Researcher: The target is a DUF551 domain-containing protein.

Target sequence: MSTWKTISSAPLDQVVMTKIDDVDGCRNEQKLIQTQRDPGCRRIWWFPDMSMYVYYQPTHWRPVGEGA

Starting minibinder: SLNALFPSAREIRRIAERYLKRLSSPQARLMLRSIVEGYIQTLKAAPPEEKREAADAFVEMLESELEKHPSPDALRVLEVFRRFIREIQ

Predicted structure:
Amino acid sequence: MSTWKTISSAPLDQVVMTKIDDVDGCRNEQKLIQTQRDPGCRRIWWFPDMSMYVYYQPTHWRPVGEGA
Amino acid sequence: SLNALFPSAREIRRIAERYLKRLSSPQARLMLRSIVEGYIQTLKAAPPEEKREAADAFVEMLESELEKHPSPDALRVLEVFRRFIREIQ
Repeated sequence: MSTWKTISSAPLDQVVMTKIDDVDGCRNEQKLIQTQRDPGCRRIWWFPDMSMYVYYQPTHWRPVGEGA
Repeated sequence: SLNALFPSAREIRRIAERYLKRLSSPQARLMLRSIVEGYIQTLKAAPPEEKREAADAFVEMLESELEKHPSPDALRVLEVFRRFIREIQ
């Protein structure tokens, strides 16, 4: 069963499964991690090893392993 | 029309697939695919009369970020992304 949640509720500093799911369909399903430098600053999504930003916003997330 | 300068998101992704094939590293392909989605989101968010400026700003930001922390994958992705941008524009 789908446990996808809207990206606005995604936790910081935790690797989660993400995807883009919009009018163009589902794509970019992958594990990412979100950080925020300070409260009020823009949140940034990274690949899990934190070597590189992703330059897009995912639309949905779920905990890794949920629905296994 | 005012949007004649930019293909649809569907067309941009179709063109990008050709450039993804130039990258042998799976990580480099993920990087480029992520960058292309960011580029599309930037174009979609900008008003029609501002899309060129927004696109240029995205490219400048990307070049700055990848050059600050270069890796073989980042440099290769940047090279391929520049070719992709030349075809789109």

Modeller: All structures and outcomes here are computed predictions, and none is confirmed by experiment.

Researcher: The first step is Glu37→Gly, in the binder's helix 2. What does that do?

Modeller: Glu37 lies against the target's Ile20, Arg27 and Tyr56 and forms a salt bridge with Arg27. The swap ranks worse. No reliable pose emerges, but glycine presumably forfeits both the packing and the charge pairing.

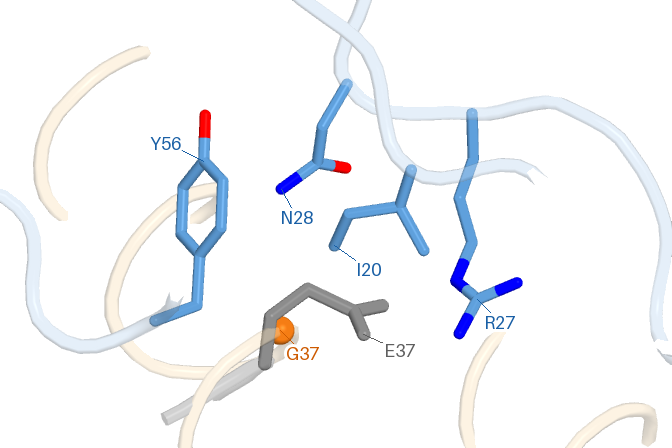
Glu37→Gly, with the old side chain gray, the new residue orange, and target Ile20, Arg27, Asn28 and Tyr56 blue. Dashes in these pictures mark polar contacts in a single prediction; only those that persist from model to model count as bonds in the text.

Researcher: Back on the starting design, what about Lys44→Ser in the same helix?

Modeller: Lys44 forms a salt bridge with target Asp24. The ranking hardly moves, so lysine stays. Serine makes no consistent contact, which suggests that this bridge contributes little.

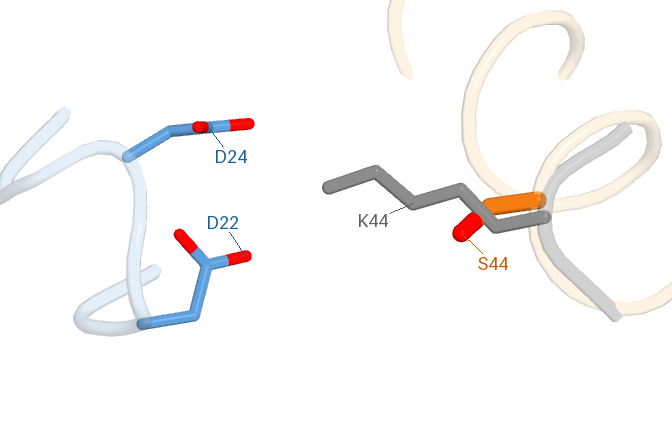
Lys44→Ser near target Asp22 and Asp24.

Researcher: And Glu37→Asn, replacing the partner of target Arg27?

Modeller: That is a large predicted loss, with no dependable pose. Asparagine is shorter and neutral, so it probably cannot replace glutamate opposite a positive charge. Why it fares worse than glycine is unclear.

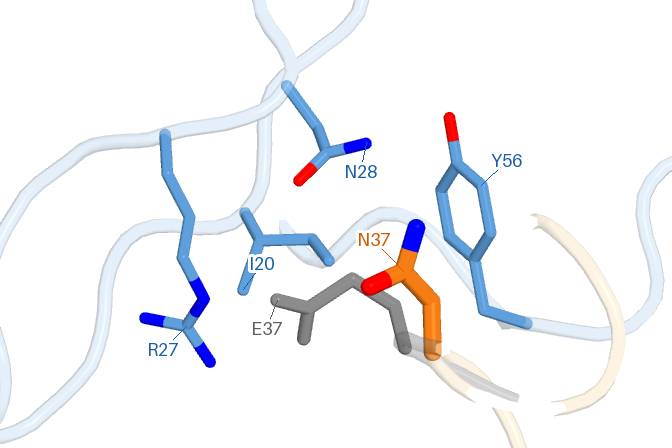
Glu37→Asn beside target Ile20, Arg27, Asn28 and Tyr56.

Researcher: What happens with Leu62→Val in helix 3?

Modeller: Leu62 rests on target Tyr55. The variant is predicted to bind more tightly and becomes the working design. Valine keeps that contact, while binder Ser34 gains a hydrogen bond to the backbone of Tyr55 and binder Glu65 now meets target Tyr53. The smaller side chain may let both helices settle closer to the target.

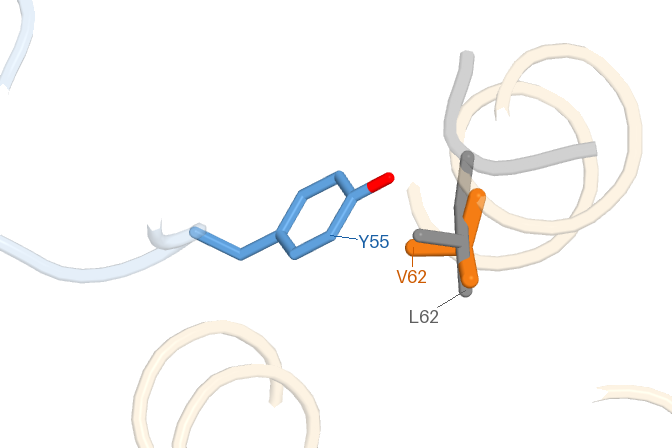
Leu62→Val beside target Tyr55.

Researcher: With Val62 in place, how does Arg13→Gln/Gly38→Leu fare?

Modeller: Arg13, in helix 1, forms a salt bridge with target Asp24 and touches target Arg27 despite their like charges. Gly38, in helix 2, grazes the target's Tyr55 and Tyr56. The pair ranks far worse and has no trustworthy pose. Leucine may crowd the tyrosines, though this step cannot separate the two swaps.

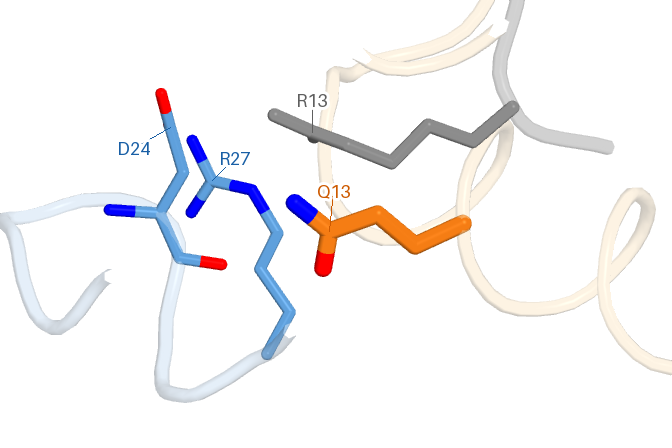
Arg13→Gln near target Asp24 and Arg27.

Researcher: What does Glu37→Gly do now that the binder carries Val62?

Modeller: The glutamate still contacts target Ile20, Arg27 and Tyr56, and removing it is again expected to reduce affinity. Glycine only brushes Tyr56. Binder Arg13 trades its salt bridge with target Asp24 for a hydrogen bond to that residue's backbone, and binder Lys44 pairs with target Asp22. These shifts apparently fail to compensate.

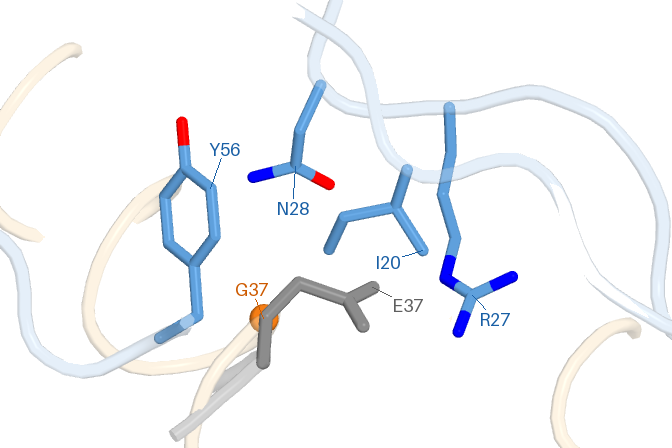
Glu37→Gly with target Ile20, Arg27, Asn28 and Tyr56.

Researcher: And Arg13→Gln/Glu37→Tyr?

Modeller: The old residues form salt bridges with target Asp24 and Arg27, respectively. This variant underperforms badly in silico, and its placement is uncertain. Losing both bridges could explain that, as could fitting a bulky ring into glutamate's space.

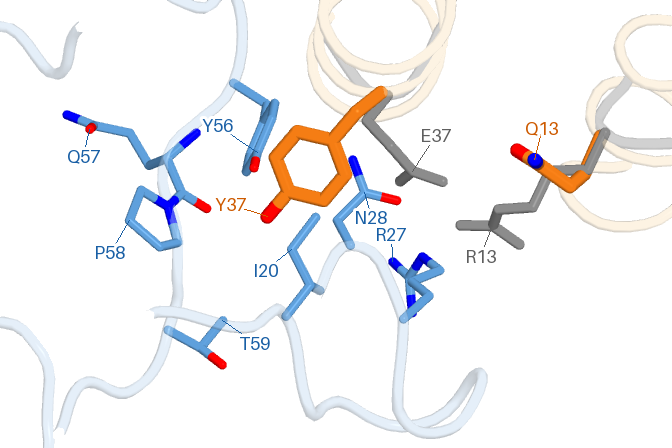
Arg13→Gln/Glu37→Tyr laid onto the working design's pose, with target residues including Ile20, Arg27 and Tyr56.

Researcher: What about Ser34→Lys in helix 2?

Modeller: Ser34 nestles against target Val54 and Tyr56 and hydrogen-bonds to the backbone of Tyr55 between them. With lysine, the design is predicted to bind far more weakly. There is no reliable pose, but a long, charged chain probably cannot fit where the small hydroxyl reaches the backbone.

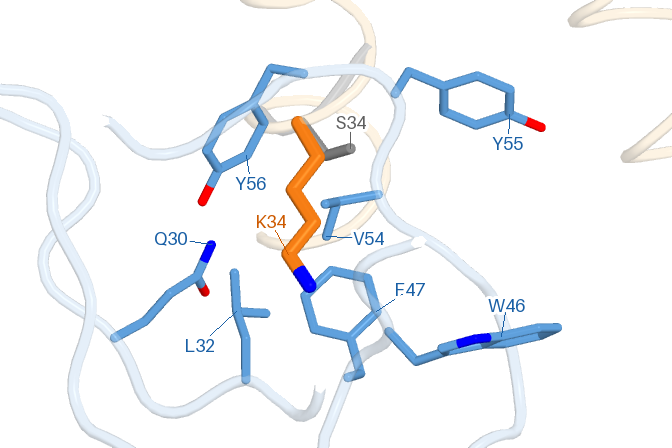
Ser34→Lys laid onto the working design's pose, with target residues including Phe47, Val54, Tyr55 and Tyr56.

Researcher: How does Phe58→Val in helix 3 compare?

Modeller: Phe58 is one of several binder side chains around target Tyr55. The swap gives a predicted loss. Its contacts cannot be assigned with confidence, though valine may be too short to cover the tyrosine.

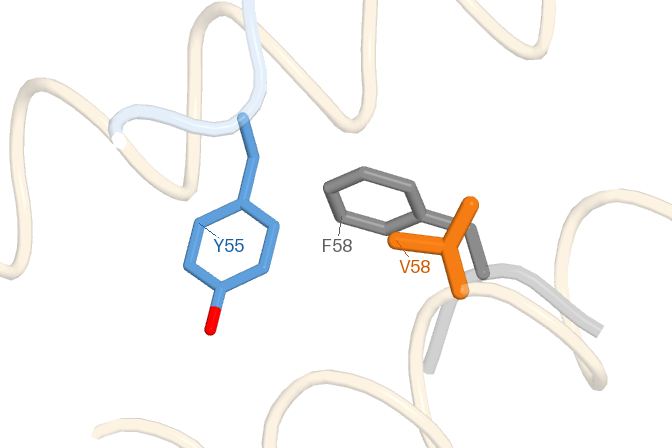
Phe58→Val beside target Tyr55.

Researcher: And Leu30→Tyr in helix 2?

Modeller: Leu30 leans on target Phe47. Tyrosine ranks worse, so leucine remains. The new ring also contacts Phe47, and the contacts alone don't explain the difference.

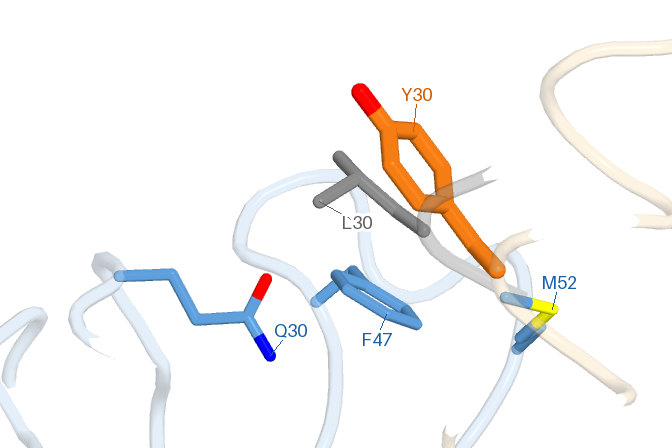
Leu30→Tyr near target Gln30, Phe47 and Met52.

Researcher: What comes of Glu65→Asp in helix 3?

Modeller: Glu65 sits against target Tyr53. Shortening it brings a large predicted gain, and Asp65 joins Val62 in the working design. Aspartate hydrogen-bonds to both Tyr53 and Tyr55 of the target. The charge is unchanged, so the likely reason is geometry: one fewer methylene puts the carboxylate where both tyrosines can reach it.

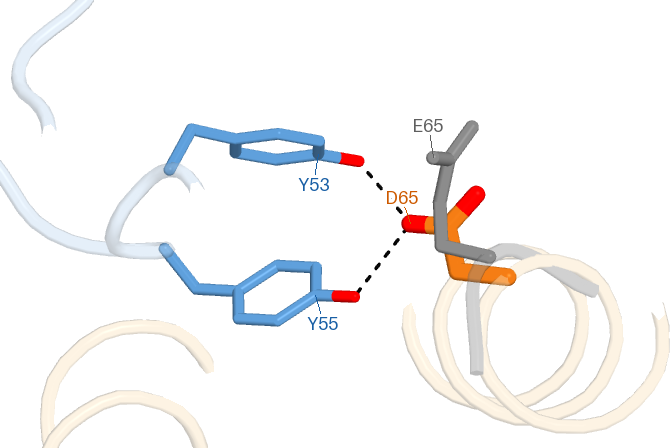
Glu65→Asp beside target Tyr53 and Tyr55.

Researcher: From there, what does Ile35→Met/Glu37→Arg do?

Modeller: Both sit in helix 2, where Ile35 touches target Tyr55 and Glu37 pairs with target Arg27. Together the swaps are expected to reduce affinity sharply, and no clear pose results. Repulsion between the new arginine and Arg27 is plausible, although methionine may contribute too.

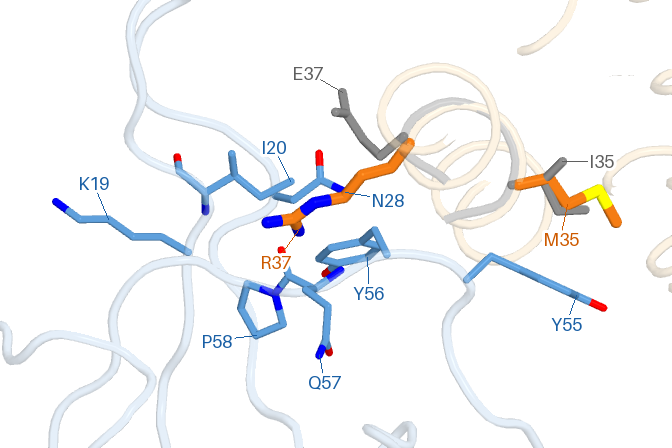
Ile35→Met/Glu37→Arg laid onto the working design's pose, with target residues including Ile20, Asn28, Tyr55 and Tyr56.

Researcher: How about Gln41→Arg/Lys68→Arg?

Modeller: Gln41, in helix 2, contacts target Tyr56 and hydrogen-bonds to the backbone of target Gln57. Lys68, in helix 3, has no lasting target contact. The pair outperforms the working design in silico, and both swaps are carried forward.

Arg41 only skims target Tyr55, Tyr56 and Gln57, and Arg68 finds no steady partner. Elsewhere, binder Met31, Asp65 and Leu66 gain packing against target Phe47, Tyr53 and Met52, respectively. A subtle reseating of the binder may be responsible, but neither arginine can be credited alone.

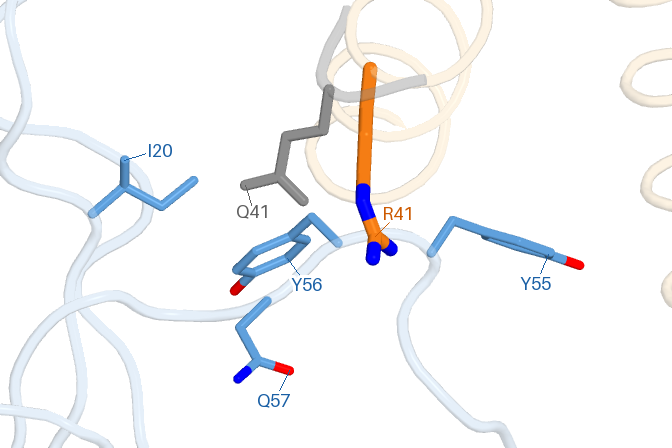
Gln41→Arg near target Ile20, Tyr55, Tyr56 and Gln57.

Researcher: And Glu37→Val/Asp65→Met?

Modeller: Glu37 supplies the salt bridge to target Arg27, and Asp65 the hydrogen bonds to target Tyr53 and Tyr55. The result is a large predicted loss, without a dependable pose. Hydrophobic side chains cannot reproduce those polar interactions, which is the likely cause, though each swap's share is unknown.

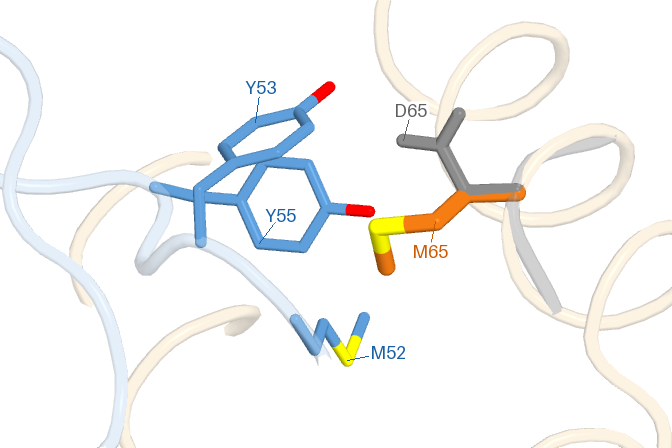
Asp65→Met laid onto the working design's pose, with target Met52, Tyr53 and Tyr55.

Researcher: What does Arg13→Leu do by itself?

Modeller: Arg13 still pairs with target Asp24 and lies close to target Arg27. Predicted binding is about level, so arginine stays. Leucine rests on Arg27, while binder Arg10 takes over the Asp24 salt bridge and hydrogen-bonds to the backbone of target Val23. Binder Asp65 and Leu66 lose their packing against target Tyr53 and Met52. These changes may roughly cancel.

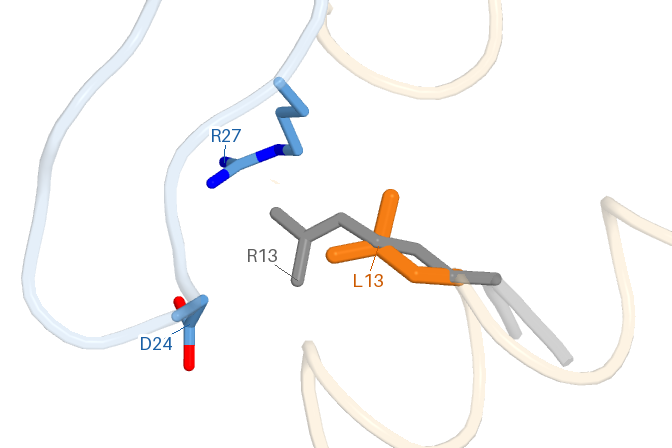
Arg13→Leu near target Asp24 and Arg27.

Researcher: What about Arg33→Pro/Ile35→Leu, both in helix 2?

Modeller: Arg33 grazes target Asn28, and Ile35 contacts target Tyr55. The variant ranks about the same and is not kept. Each new residue keeps its predecessor's contact. Binder Arg41 gains a hydrogen bond to the backbone of Tyr55, while binder Met31 loses touch with target Met52. Proline often disrupts helices, but seems tolerated in this pairing.

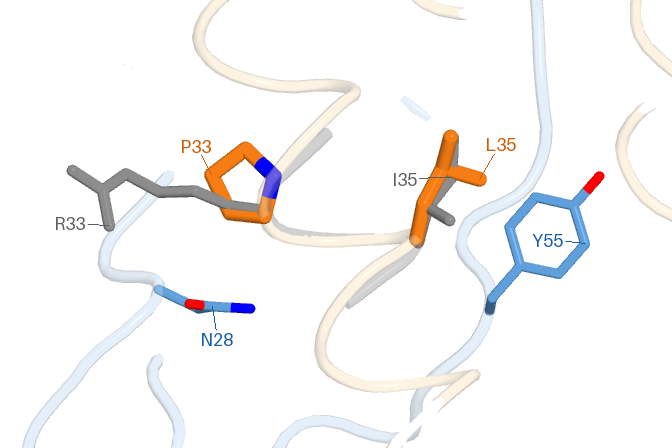
Arg33→Pro/Ile35→Leu with target Asn28 and Tyr55.

Researcher: And Leu30→Met?

Modeller: Leu30 now touches both Gln30 and Phe47 on the target. Expected affinity is essentially unchanged, and leucine is retained. Methionine reaches the same two residues, probably because it is a flexible hydrophobic chain of similar size.

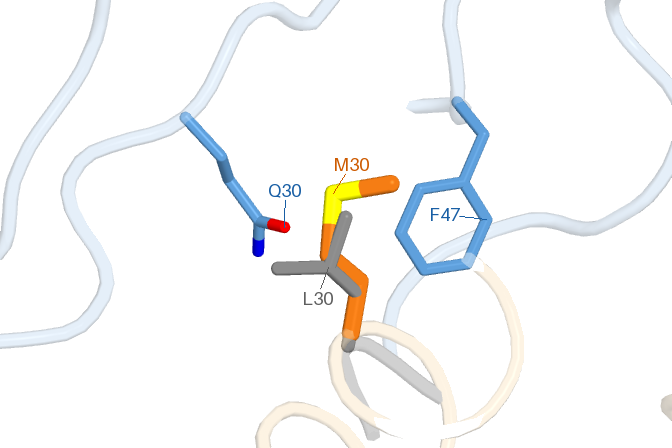
Leu30→Met beside target Gln30 and Phe47.

Researcher: How does Leu30→His/Phe58→Ile fare?

Modeller: Leu30 has those same two partners, and Phe58 lies against target Tyr55. There is no clear predicted gain or loss, so the working design stands. Histidine keeps the packing and adds a hydrogen bond to target Gln30, and the backbone of binder Arg33 gains one to target Asn28. Isoleucine scarcely reaches Tyr55. The new bonds might offset that thinner contact.

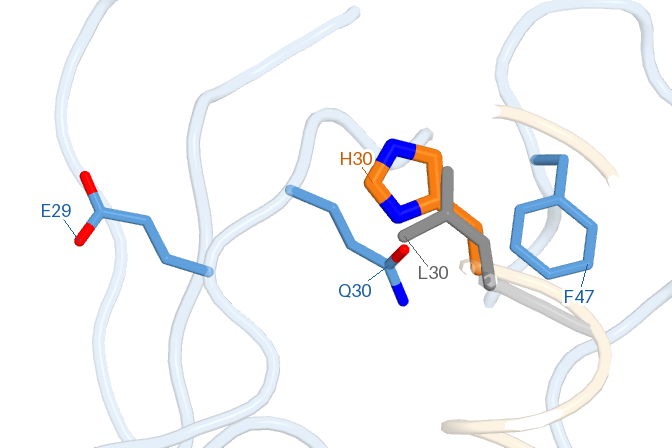
Leu30→His near target Glu29, Gln30 and Phe47.

Researcher: What happens with Arg13→Asp/Val62→Tyr?

Modeller: Arg13 contacts target Asp24 and Arg27, and Val62 sits on target Tyr55. The variant is predicted to bind far more weakly. Asp13 just brushes Arg27. Tyr62 contacts target Met52 as well as Tyr55, while binder Met31 and Leu66 both lose Met52. The ring may displace them, and the new acid may repel Asp24, but the effects cannot be separated.

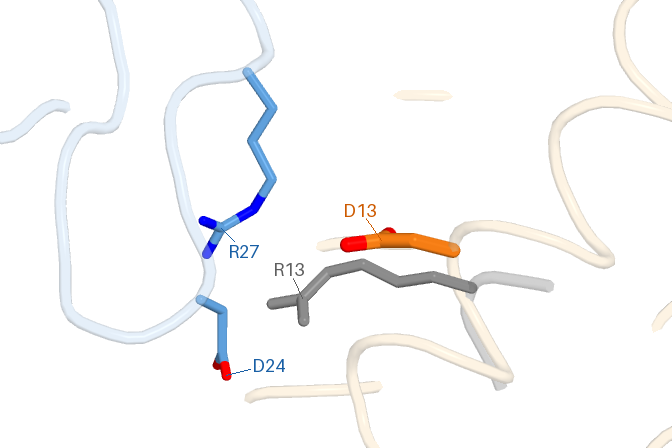
Arg13→Asp near target Asp24 and Arg27.

Researcher: Which design ranks best overall?

Modeller: The one carrying Gln41→Arg/Leu62→Val/Glu65→Asp/Lys68→Arg. It ranks far better than the start, and its interface is predicted with confidence.

Final sequence: SLNALFPSAREIRRIAERYLKRLSSPQARLMLRSIVEGYIRTLKAAPPEEKREAADAFVEMVESDLERHPSPDALRVLEVFRRFIREIQ

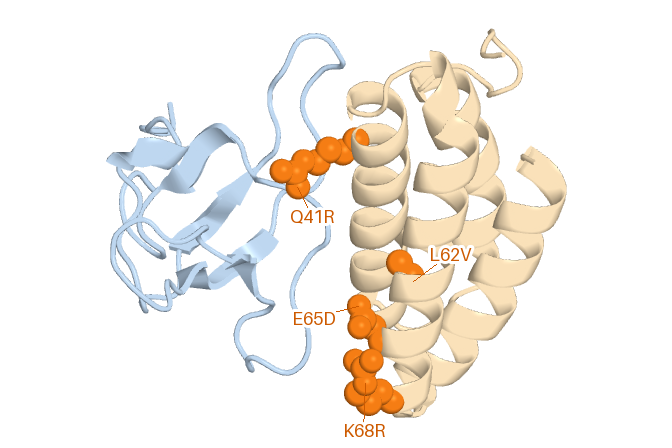
The final complex, with the target pale blue, the binder pale orange, and side chains that differ from the start as orange spheres.

Researcher: So what does this target want from a binder?

Modeller: The predictions favor hydrophobic cover for target Tyr55, supplied by binder positions 35, 58, 61 and 62. Size matters there: valine ranks above leucine at 62 but below phenylalanine at 58. Binder Leu30, Met31 and Leu66 extend the packing across target Phe47 and Met52, and position 30 accepts methionine more readily than tyrosine.

Around that patch, they favor three well-placed polar side chains on the binder. Asp65 hydrogen-bonds to target Tyr53 and Tyr55, Glu37 pairs with target Arg27, and the small Ser34 reaches the target's backbone. Binder Arg41 and Arg68 are favored as a pair, while the salt bridges from binder Arg13 and Lys44 to target Asp24 each look replaceable.

The predictions argue against removing the acid at binder position 37 or putting a long, charged chain at 34. Bulky residues at 38 or 62, an acid at 13 and a hydrophobic residue at 65 also look risky, although that evidence comes from combined swaps.